# Design review: a minibinder against a Streptomycetaceae tetratricopeptide repeat protein

Target sequence: MRDAEDIDVRGRLHTARELLAEGREREAAELVEYVLAHRTGLPAEDMAGSCGLSARLLALRGEQVRAGLLADLAVWLARSGTPGPCQARAFLDRAHTLHLLGDCEQALACLRTARELAPGHVPAPAPWEEPAQAS

Starting binder: EDDFLIDLFEELLDNGGKGFPKDQRRELVEMKDKLDEDLEEDDEDDDDDDDDRRRRRRRRRRRRRRRR

A model of the two together, with the target as the first chain:
Amino acid sequence: MRDAEDIDVRGRLHTARELLAEGREREAAELVEYVLAHRTGLPAEDMAGSCGLSARLLALRGEQVRAGLLADLAVWLARSGTPGPCQARAFLDRAHTLHLLGDCEQALACLRTARELAPGHVPAPAPWEEPAQAS
Amino acid sequence: EDDFLIDLFEELLDNGGKGFPKDQRRELVEMKDKLDEDLEEDDEDDDDDDDDRRRRRRRRRRRRRRRR
């Protein structure tokens, strides 16, 4: 039962996001796979976060179908859990995933949806939303 | 490797199939169907080696594991 409430789960996800930012996607994937392998009893917020991060990792590998499915699942899970901010976060993860797959139009739609779901919780613009910043 | 995604979707379909609006359940079913389709393409994409033996073994190994 410790894994469901274990702060280590959130720490692993945080580390995986840092590894992803450094381009170390295999190491990030191992951490996320560990979390998903121990998903029994995991709160919906952590499950959604795990699926969203996994989607981003799969998108980096070009696994378009599975990445899209995990991003959609993250949104679905957040709908069943915490209202508002949790759903907005799931849409942000989906936006990042779609951007990685090259679907910037749908990525922007996800950002718009996140703002509608949590009007008082406005997600920071993603770096890719303003390409001139990244370039 | 065994795809944890299949198990995850099956678990969610068991939980979400009874108390959720039909639109939410339909979304989950569609995602699962796409995952199943992706797995079949991987099996078919085994070069032109999809003769009887491979297909029969593929079906038995995959079996869908049935819903849990």

The target is a tetratricopeptide repeat protein from Streptomycetaceae, possibly a single domain of it. The site is mostly helical, with a hydrophobic surface that includes Leu36, Met47, Val65, Leu69, Leu70, Leu73, Trp76 and Leu77. The starting binder lays two helices against it, and binder Asp3, Glu11 and Glu27 form salt bridges with target Arg66, Arg39 and Arg79, respectively.

All structures and effects on binding described here come from computation, not experiment. Each mutant is built on and compared with the incumbent, the best design so far.

## Leu5→Val

Leu5→Val ranks better and becomes the incumbent. In the binder's first helix, valine rests against target Arg66 and Leu70 just as leucine does, while binder Gln24 shifts its packing from target Arg79 to Trp76. The shorter side chain may let the helices settle more comfortably, though the contacts show no clear cause.

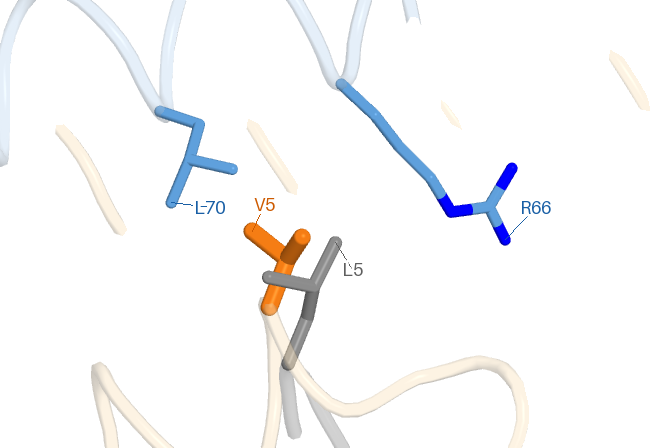
Leu5→Val beside target Arg66 and Leu70, with the old side chain gray, the new one orange and target residues blue. Here and below, any dashes link polar atoms that lie close in one sampled model; only those that persist from model to model count as bonds in the text.

## Phe4→Leu + Glu41→Ala + Asp50→Ala

Phe4→Leu + Glu41→Ala + Asp50→Ala ranks about the same, so the incumbent stays. Binder position 4 keeps its contact with target Leu36 but no longer reaches Leu70. The other two positions have no stable contact before or after.

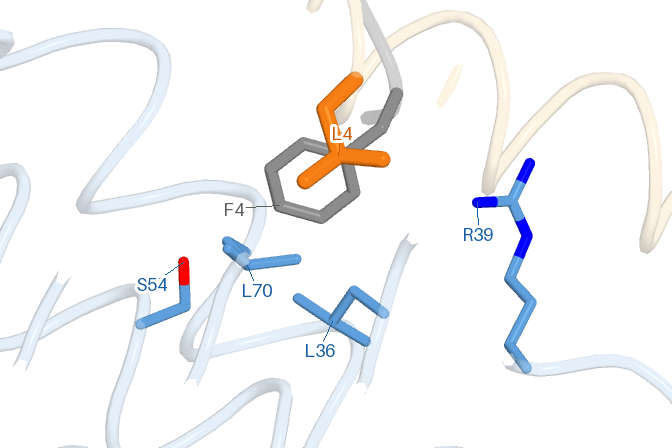
Phe4→Leu with target Leu36, Arg39, Ser54 and Leu70.

## Met31→Ile + Asp38→His

The Met31→Ile + Asp38→His mutant ranks worse and is dropped. In the binder's second helix, Ile31 retains target Leu69 and Asp72 but lacks methionine's contact with Trp76. Binder His38 lies against target Val65, as the aspartate does. This pair alone cannot show which substitution is responsible.

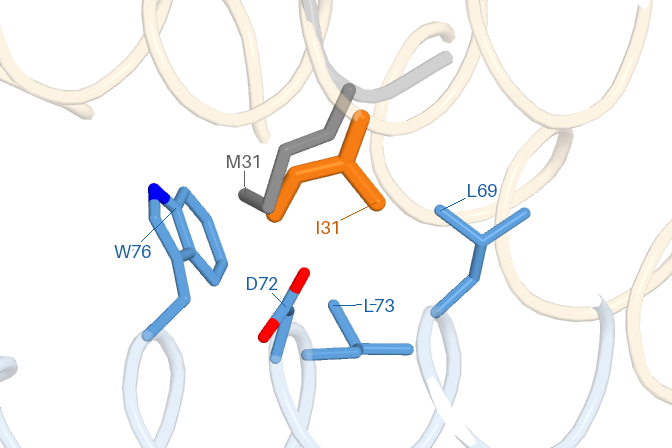
Met31→Ile among target Leu69, Asp72, Leu73 and Trp76.

## Asp36→Val + Asp38→His

With Asp36→Val + Asp38→His, the ranking is essentially unchanged and the incumbent holds. Binder position 36 makes no lasting contact, and His38 again meets target Val65. Histidine seems tolerated, which points to Ile31 as the likelier cost in the previous mutant.

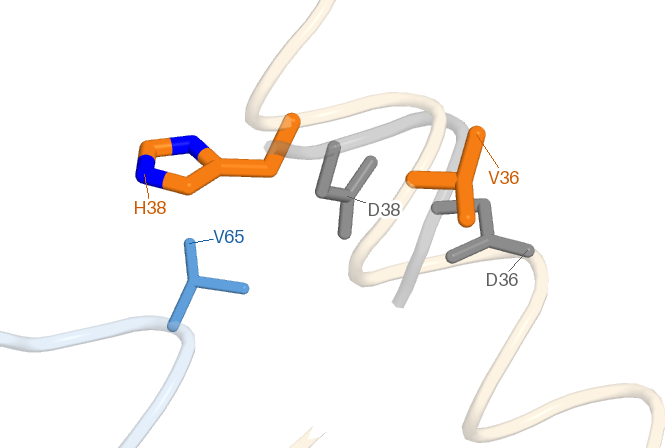
Asp38→His and Asp36→Val, shown with target Val65.

## Phe9→His

Phe9→His ranks worse and is not kept. The binder's phenylalanine sits against target Leu73, but the mutant cannot be placed reliably, so its contacts are unknown. A smaller, more polar ring plausibly makes a poorer partner for leucine.

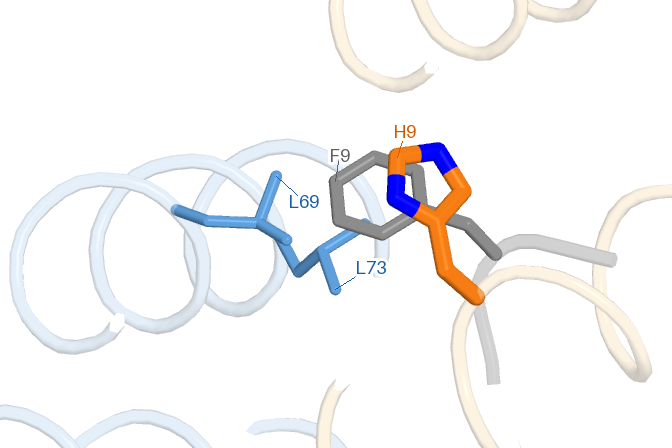
Phe9→His near target Leu69 and Leu73.

## Phe9→Tyr + Gln24→Phe + Met31→Leu + Leu35→Met

Phe9→Tyr + Gln24→Phe + Met31→Leu + Leu35→Met ranks far worse and is discarded. The original residues together cover target Leu69, Asp72, Leu73 and Trp76, and the mutant's binding position is uncertain. Reshaping both helices at once may spoil their fit, but no single substitution can be blamed.

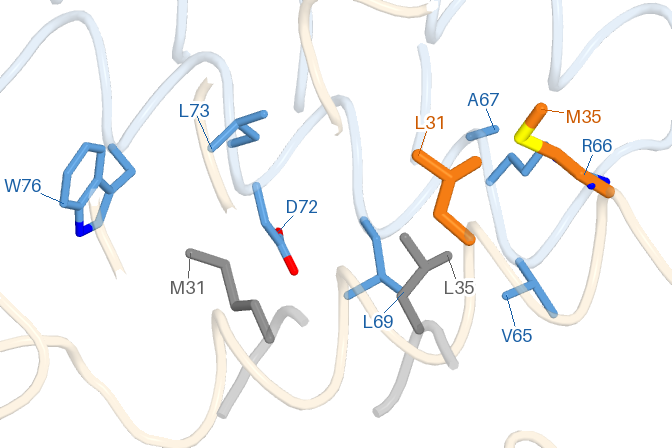
Met31→Leu and Leu35→Met, overlaid on the incumbent's pose, with target residues including Leu69, Asp72, Leu73 and Trp76.

## Leu12→Ala + Asp38→His + Asp42→Glu

Leu12→Ala + Asp38→His + Asp42→Glu ranks better, and all three carry forward. Binder Ala12 only grazes target Leu73, where leucine packs against both Leu73 and Leu77. Binder His38 stays on target Val65, and the longer Glu42 gains a salt bridge to target Arg66, despite approaching the like charge of Glu63.

Binder Val5 and Gln24 also lose their packing against target Leu70 and Trp76, respectively. The new salt bridge or reduced bulk at position 12 may outweigh these losses.

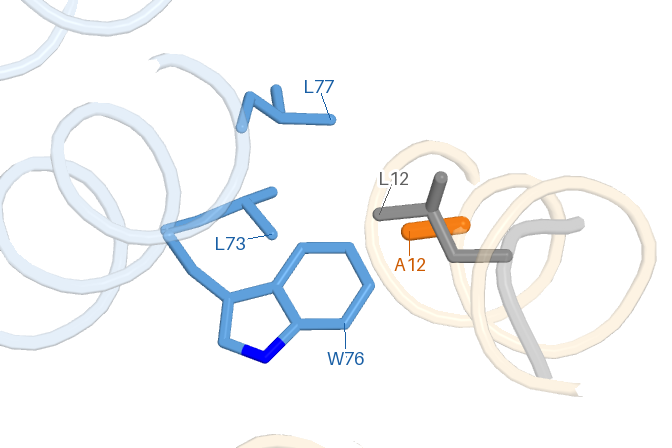
Leu12→Ala with target Leu73, Trp76 and Leu77.

## Glu11→Asp + Gly16→Trp + Gly17→Ala + Asp47→Gly

The Glu11→Asp + Gly16→Trp + Gly17→Ala + Asp47→Gly mutant ranks better and takes over as incumbent. The two original glycines, in the binder's first helix, merely brush target Trp76. Now Trp16 spreads across target Ala44, Met47, Trp76 and Leu77, and Ala17 settles against target Trp76. Binder Asp11 preserves the salt bridge to target Arg39, and position 47 remains without a stable partner.

Elsewhere, binder Val5 and Leu8 gain target Leu70, and binder Phe20 gains target Arg79. Covering hydrophobic surface with a large indole ring is a plausible source of the improvement, though the tryptophan is not tested alone.

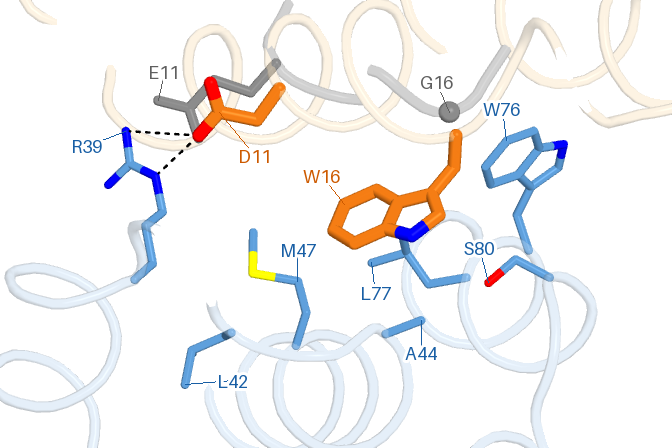
Gly16→Trp and Glu11→Asp with target residues including Arg39, Ala44, Met47, Trp76 and Leu77.

## Asp3→Glu + Met31→Ile + Leu35→Tyr + Glu42→Met

Asp3→Glu + Met31→Ile + Leu35→Tyr + Glu42→Met ranks far worse, leaving the incumbent in place. Binder Tyr35 packs more widely than leucine and hydrogen-bonds to target Asp72 and the Gly68 backbone, while Ile31 keeps methionine's partners. However, binder positions 3 and 42 both lose their salt bridges to target Arg66, although Asp2 picks one up.

Among other shifts, binder Trp16 leaves target Trp76 and binder Lys34 leaves target Leu69. Lost charge pairing or displacement by the bulky tyrosine could explain the result.

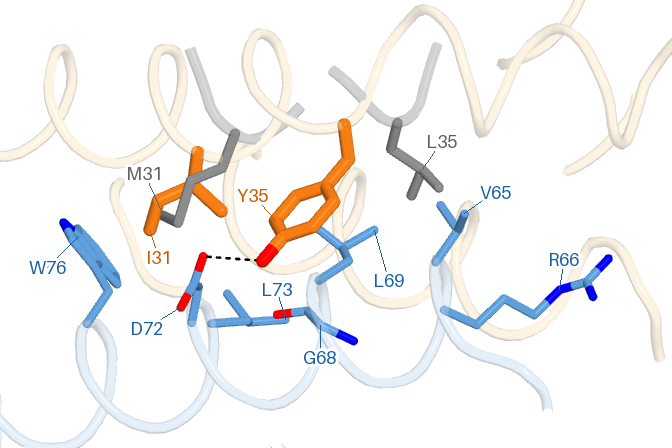
Leu35→Tyr and Met31→Ile with target residues including Val65, Gly68, Leu69, Asp72 and Trp76.

## Leu39→Asp

On its own, Leu39→Asp ranks worse and is set aside. The binder's leucine hardly meets target Arg66, whereas aspartate forms a salt bridge with it. Some other contacts appear too, but binder Val5 and Leu8 lose target Leu70, and binder Trp16 trades target Met47 for Pro43. The new pairing may draw the first helix out of its seat, or aspartate may destabilize the second.

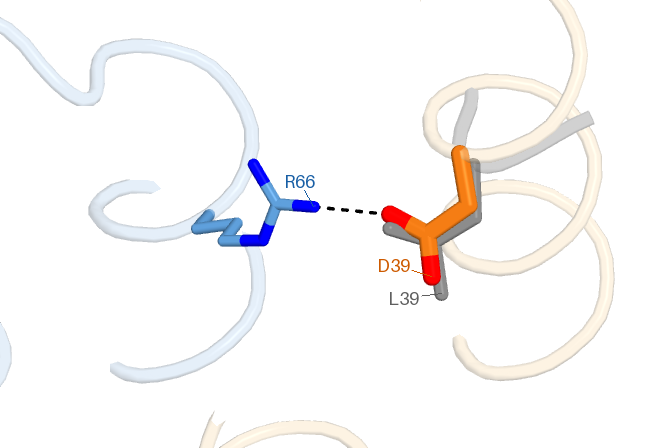
Leu39→Asp beside target Arg66.

## Asp3→Glu + Phe9→Lys + Gln24→Asn + Leu28→Ile

Asp3→Glu + Phe9→Lys + Gln24→Asn + Leu28→Ile ranks far worse and is rejected. The original residues engage target Arg66, Leu69, Leu73 and Trp76, while the mutant has no dependable placement. Putting a charged lysine where phenylalanine meets the target's leucines is a likely cost, consistent with Phe9→His, but the other substitutions may contribute.

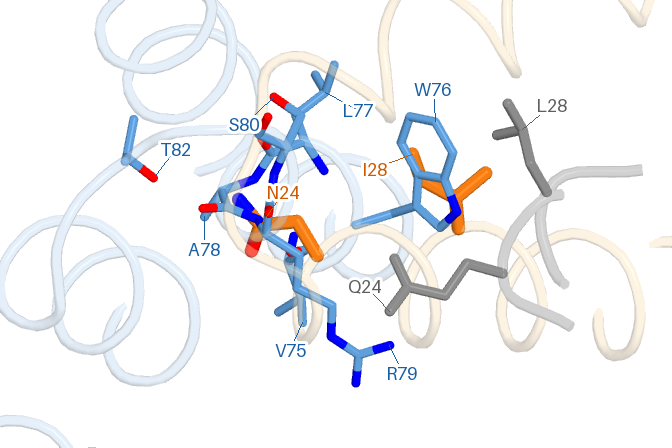
Leu28→Ile and Gln24→Asn, overlaid on the incumbent's pose, with target residues including Trp76, Arg79 and Ser80.

## Gln24→Ala + Met31→Ile

Gln24→Ala + Met31→Ile ranks worse, so the incumbent remains. Binder Ala24 keeps the hydrogen bond to target Trp76, which uses the backbone and needs no glutamine side chain. Binder position 31 exchanges target Trp76 for Leu69 while retaining Asp72. Isoleucine may fit poorly in this background, but the two effects are not separated.

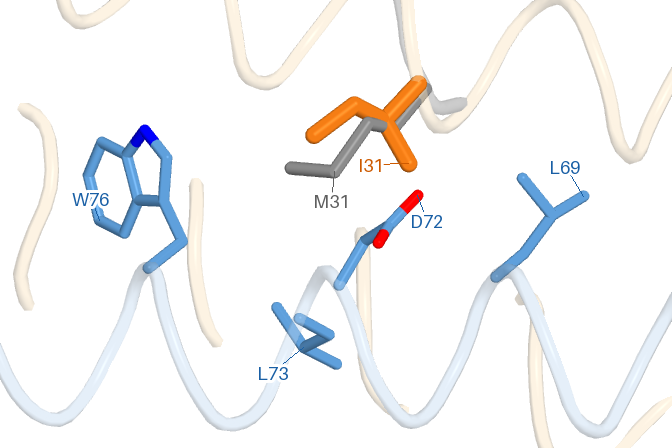
Met31→Ile with target Leu69, Asp72, Leu73 and Trp76.

## Asp7→Glu + Glu27→Arg

Asp7→Glu + Glu27→Arg ranks roughly level with the incumbent and is not adopted. Binder Glu7 forms a salt bridge with target Arg39, which aspartate scarcely reaches. Binder Arg27 replaces a salt bridge to target Arg79 with a close like charge. The effects could cancel, or both could be small.

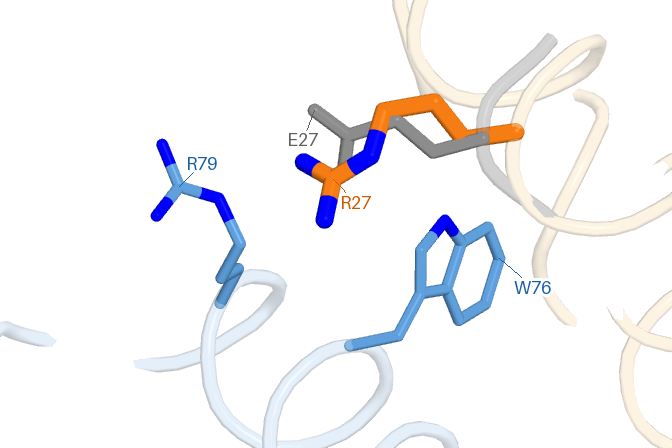
Glu27→Arg near target Trp76 and Arg79.

## Phe20→Ala + Gln24→Ala

Phe20→Ala + Gln24→Ala ranks better, making it the new incumbent. In the binder's loop between the helices, Ala20 keeps target Trp76 but gives up Arg79 and Ser80. Binder Ala24 adds packing against target Trp76 to its backbone hydrogen bond. Smaller side chains may let this region close around the indole, though neither alanine earns the credit alone.

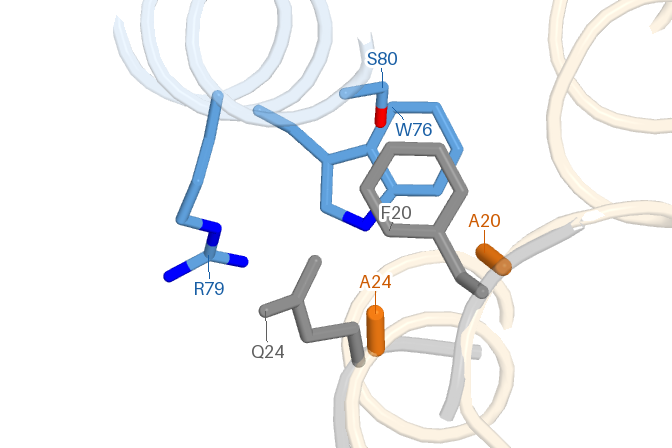
Phe20→Ala and Gln24→Ala with target Trp76, Arg79 and Ser80.

## Phe4→Tyr + Ala12→Ile + Ala17→Leu + His38→Gln

The Phe4→Tyr + Ala12→Ile + Ala17→Leu + His38→Gln mutant ranks far worse and goes no further. Binder position 4 moves from target Leu58 to Leu36 and hydrogen-bonds to Ser54. Binder Ile12 packs against target Leu73 and Leu77, and Gln38 keeps target Val65.

However, binder position 17 loses target Trp76, and binder Trp16 loses target Met47. Extra bulk at positions 12 and 17 may push this end of the helix out of place, though neither is isolated.

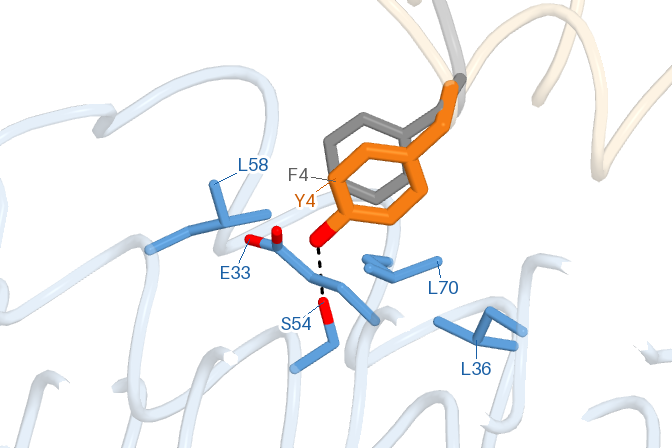
Phe4→Tyr among target Glu33, Leu36, Ser54, Leu58 and Leu70.

## Asp50→Ala + Arg67→Leu

Asp50→Ala + Arg67→Leu leaves the ranking much as it is, and neither is kept. Both lie in the binder's highly charged tail and make no persistent target contact in either form, which fits the neutral result.

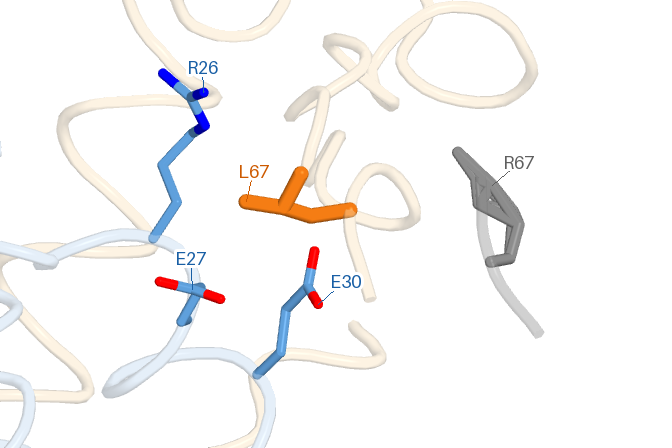
Arg67→Leu, with the incumbent overlaid on the mutant's pose, and target Arg26, Glu27 and Glu30.

## Glu27→Arg

Alone, Glu27→Arg ranks about the same, and the incumbent stands. The binder again swaps its salt bridge to target Arg79 for a nearby like charge, so that bridge appears to contribute little to predicted binding.

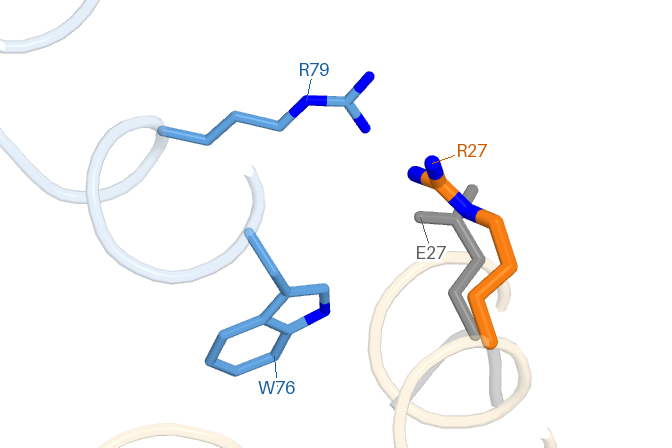
Glu27→Arg beside target Trp76 and Arg79.

## Asp7→Glu

Asp7→Glu ranks on a par with the incumbent and is not retained. The longer binder side chain again bridges to target Arg39, perhaps repaying only the cost of shedding water. With both substitutions neutral separately, their earlier combination probably reflects two small effects.

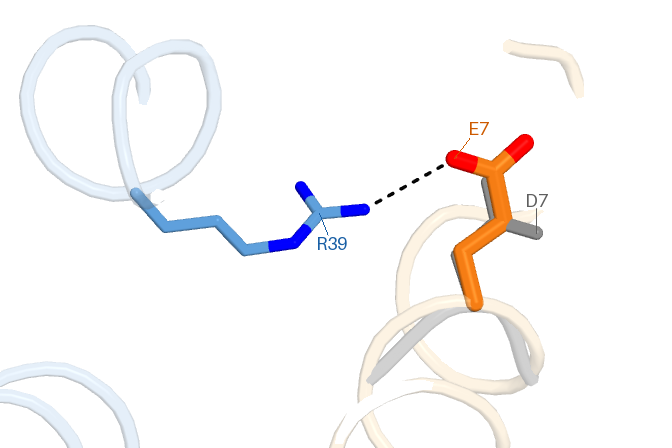
Asp7→Glu beside target Arg39.

## Glu1→Ser + Met31→Ile

Glu1→Ser + Met31→Ile ranks better, and both are kept. Binder position 1 has no stable contact either way, while position 31 again exchanges target Trp76 for Leu69 and retains Asp72. Binder Leu8 gains target Met47, and binder Phe4 loses target Leu58.

The same exchange at position 31 accompanies the worse ranking of Gln24→Ala + Met31→Ile, so it cannot explain both results. That mutant differs from this one only in having Glu1 and Phe20. Isoleucine may suit the trimmed loop, or Ser1 may supply the gain.

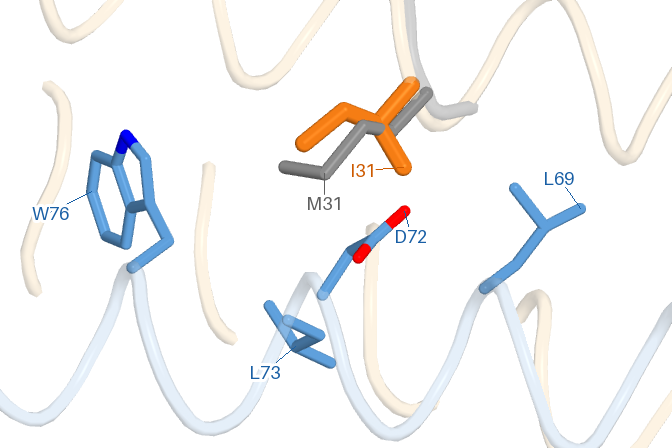
Met31→Ile alongside target Leu69, Asp72, Leu73 and Trp76.

## The resulting design

Best design overall: SDDFVIDLFEDALDNWAKGAPKDARRELVEIKDKLDEHLEEEDEDDGDDDDDRRRRRRRRRRRRRRRR

This design ranks far better than the start, and its interface is predicted with confidence. It carries Glu1→Ser + Leu5→Val + Glu11→Asp + Leu12→Ala + Gly16→Trp + Gly17→Ala + Phe20→Ala + Gln24→Ala + Met31→Ile + Asp38→His + Asp42→Glu + Asp47→Gly.

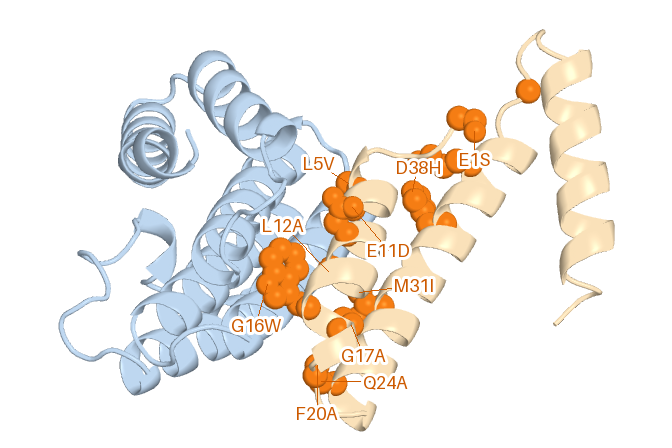
The whole final complex, with the target pale blue, the binder pale orange and side chains that differ from the start as orange spheres.

## What this target wants from a binder

The predictions favor hydrophobic faces on both binder helices. On the first, Phe4, Val5 and Leu8 together cover target Leu36, Met47 and Leu70, Phe9 meets target Leu69 and Leu73, and the large Trp16 spans target Ala44, Met47, Trp76 and Leu77. On the second, Leu28 rests on target Trp76, Ile31, Lys34 and Leu35 on target Leu69, and His38 on target Val65. Single substitutions support valine over leucine at 5 and phenylalanine over histidine at 9; most other preferences are inferred from groups.

The better-ranked designs keep binder positions 12, 17, 20 and 24 small, near target Trp76. They also place acids at 3 and 42 for target Arg66, and at 11 for target Arg39. Salt bridges from binder positions 7 and 27 make little predicted difference, and the choice between methionine and isoleucine at 31 may depend on context.

The predictions argue against polar replacements for binder Phe9, aspartate at 39 and, less certainly, extra bulk at 12, 17 or 35. A new hydrogen bond or salt bridge is not expected to help reliably if it unsettles the existing hydrophobic fit.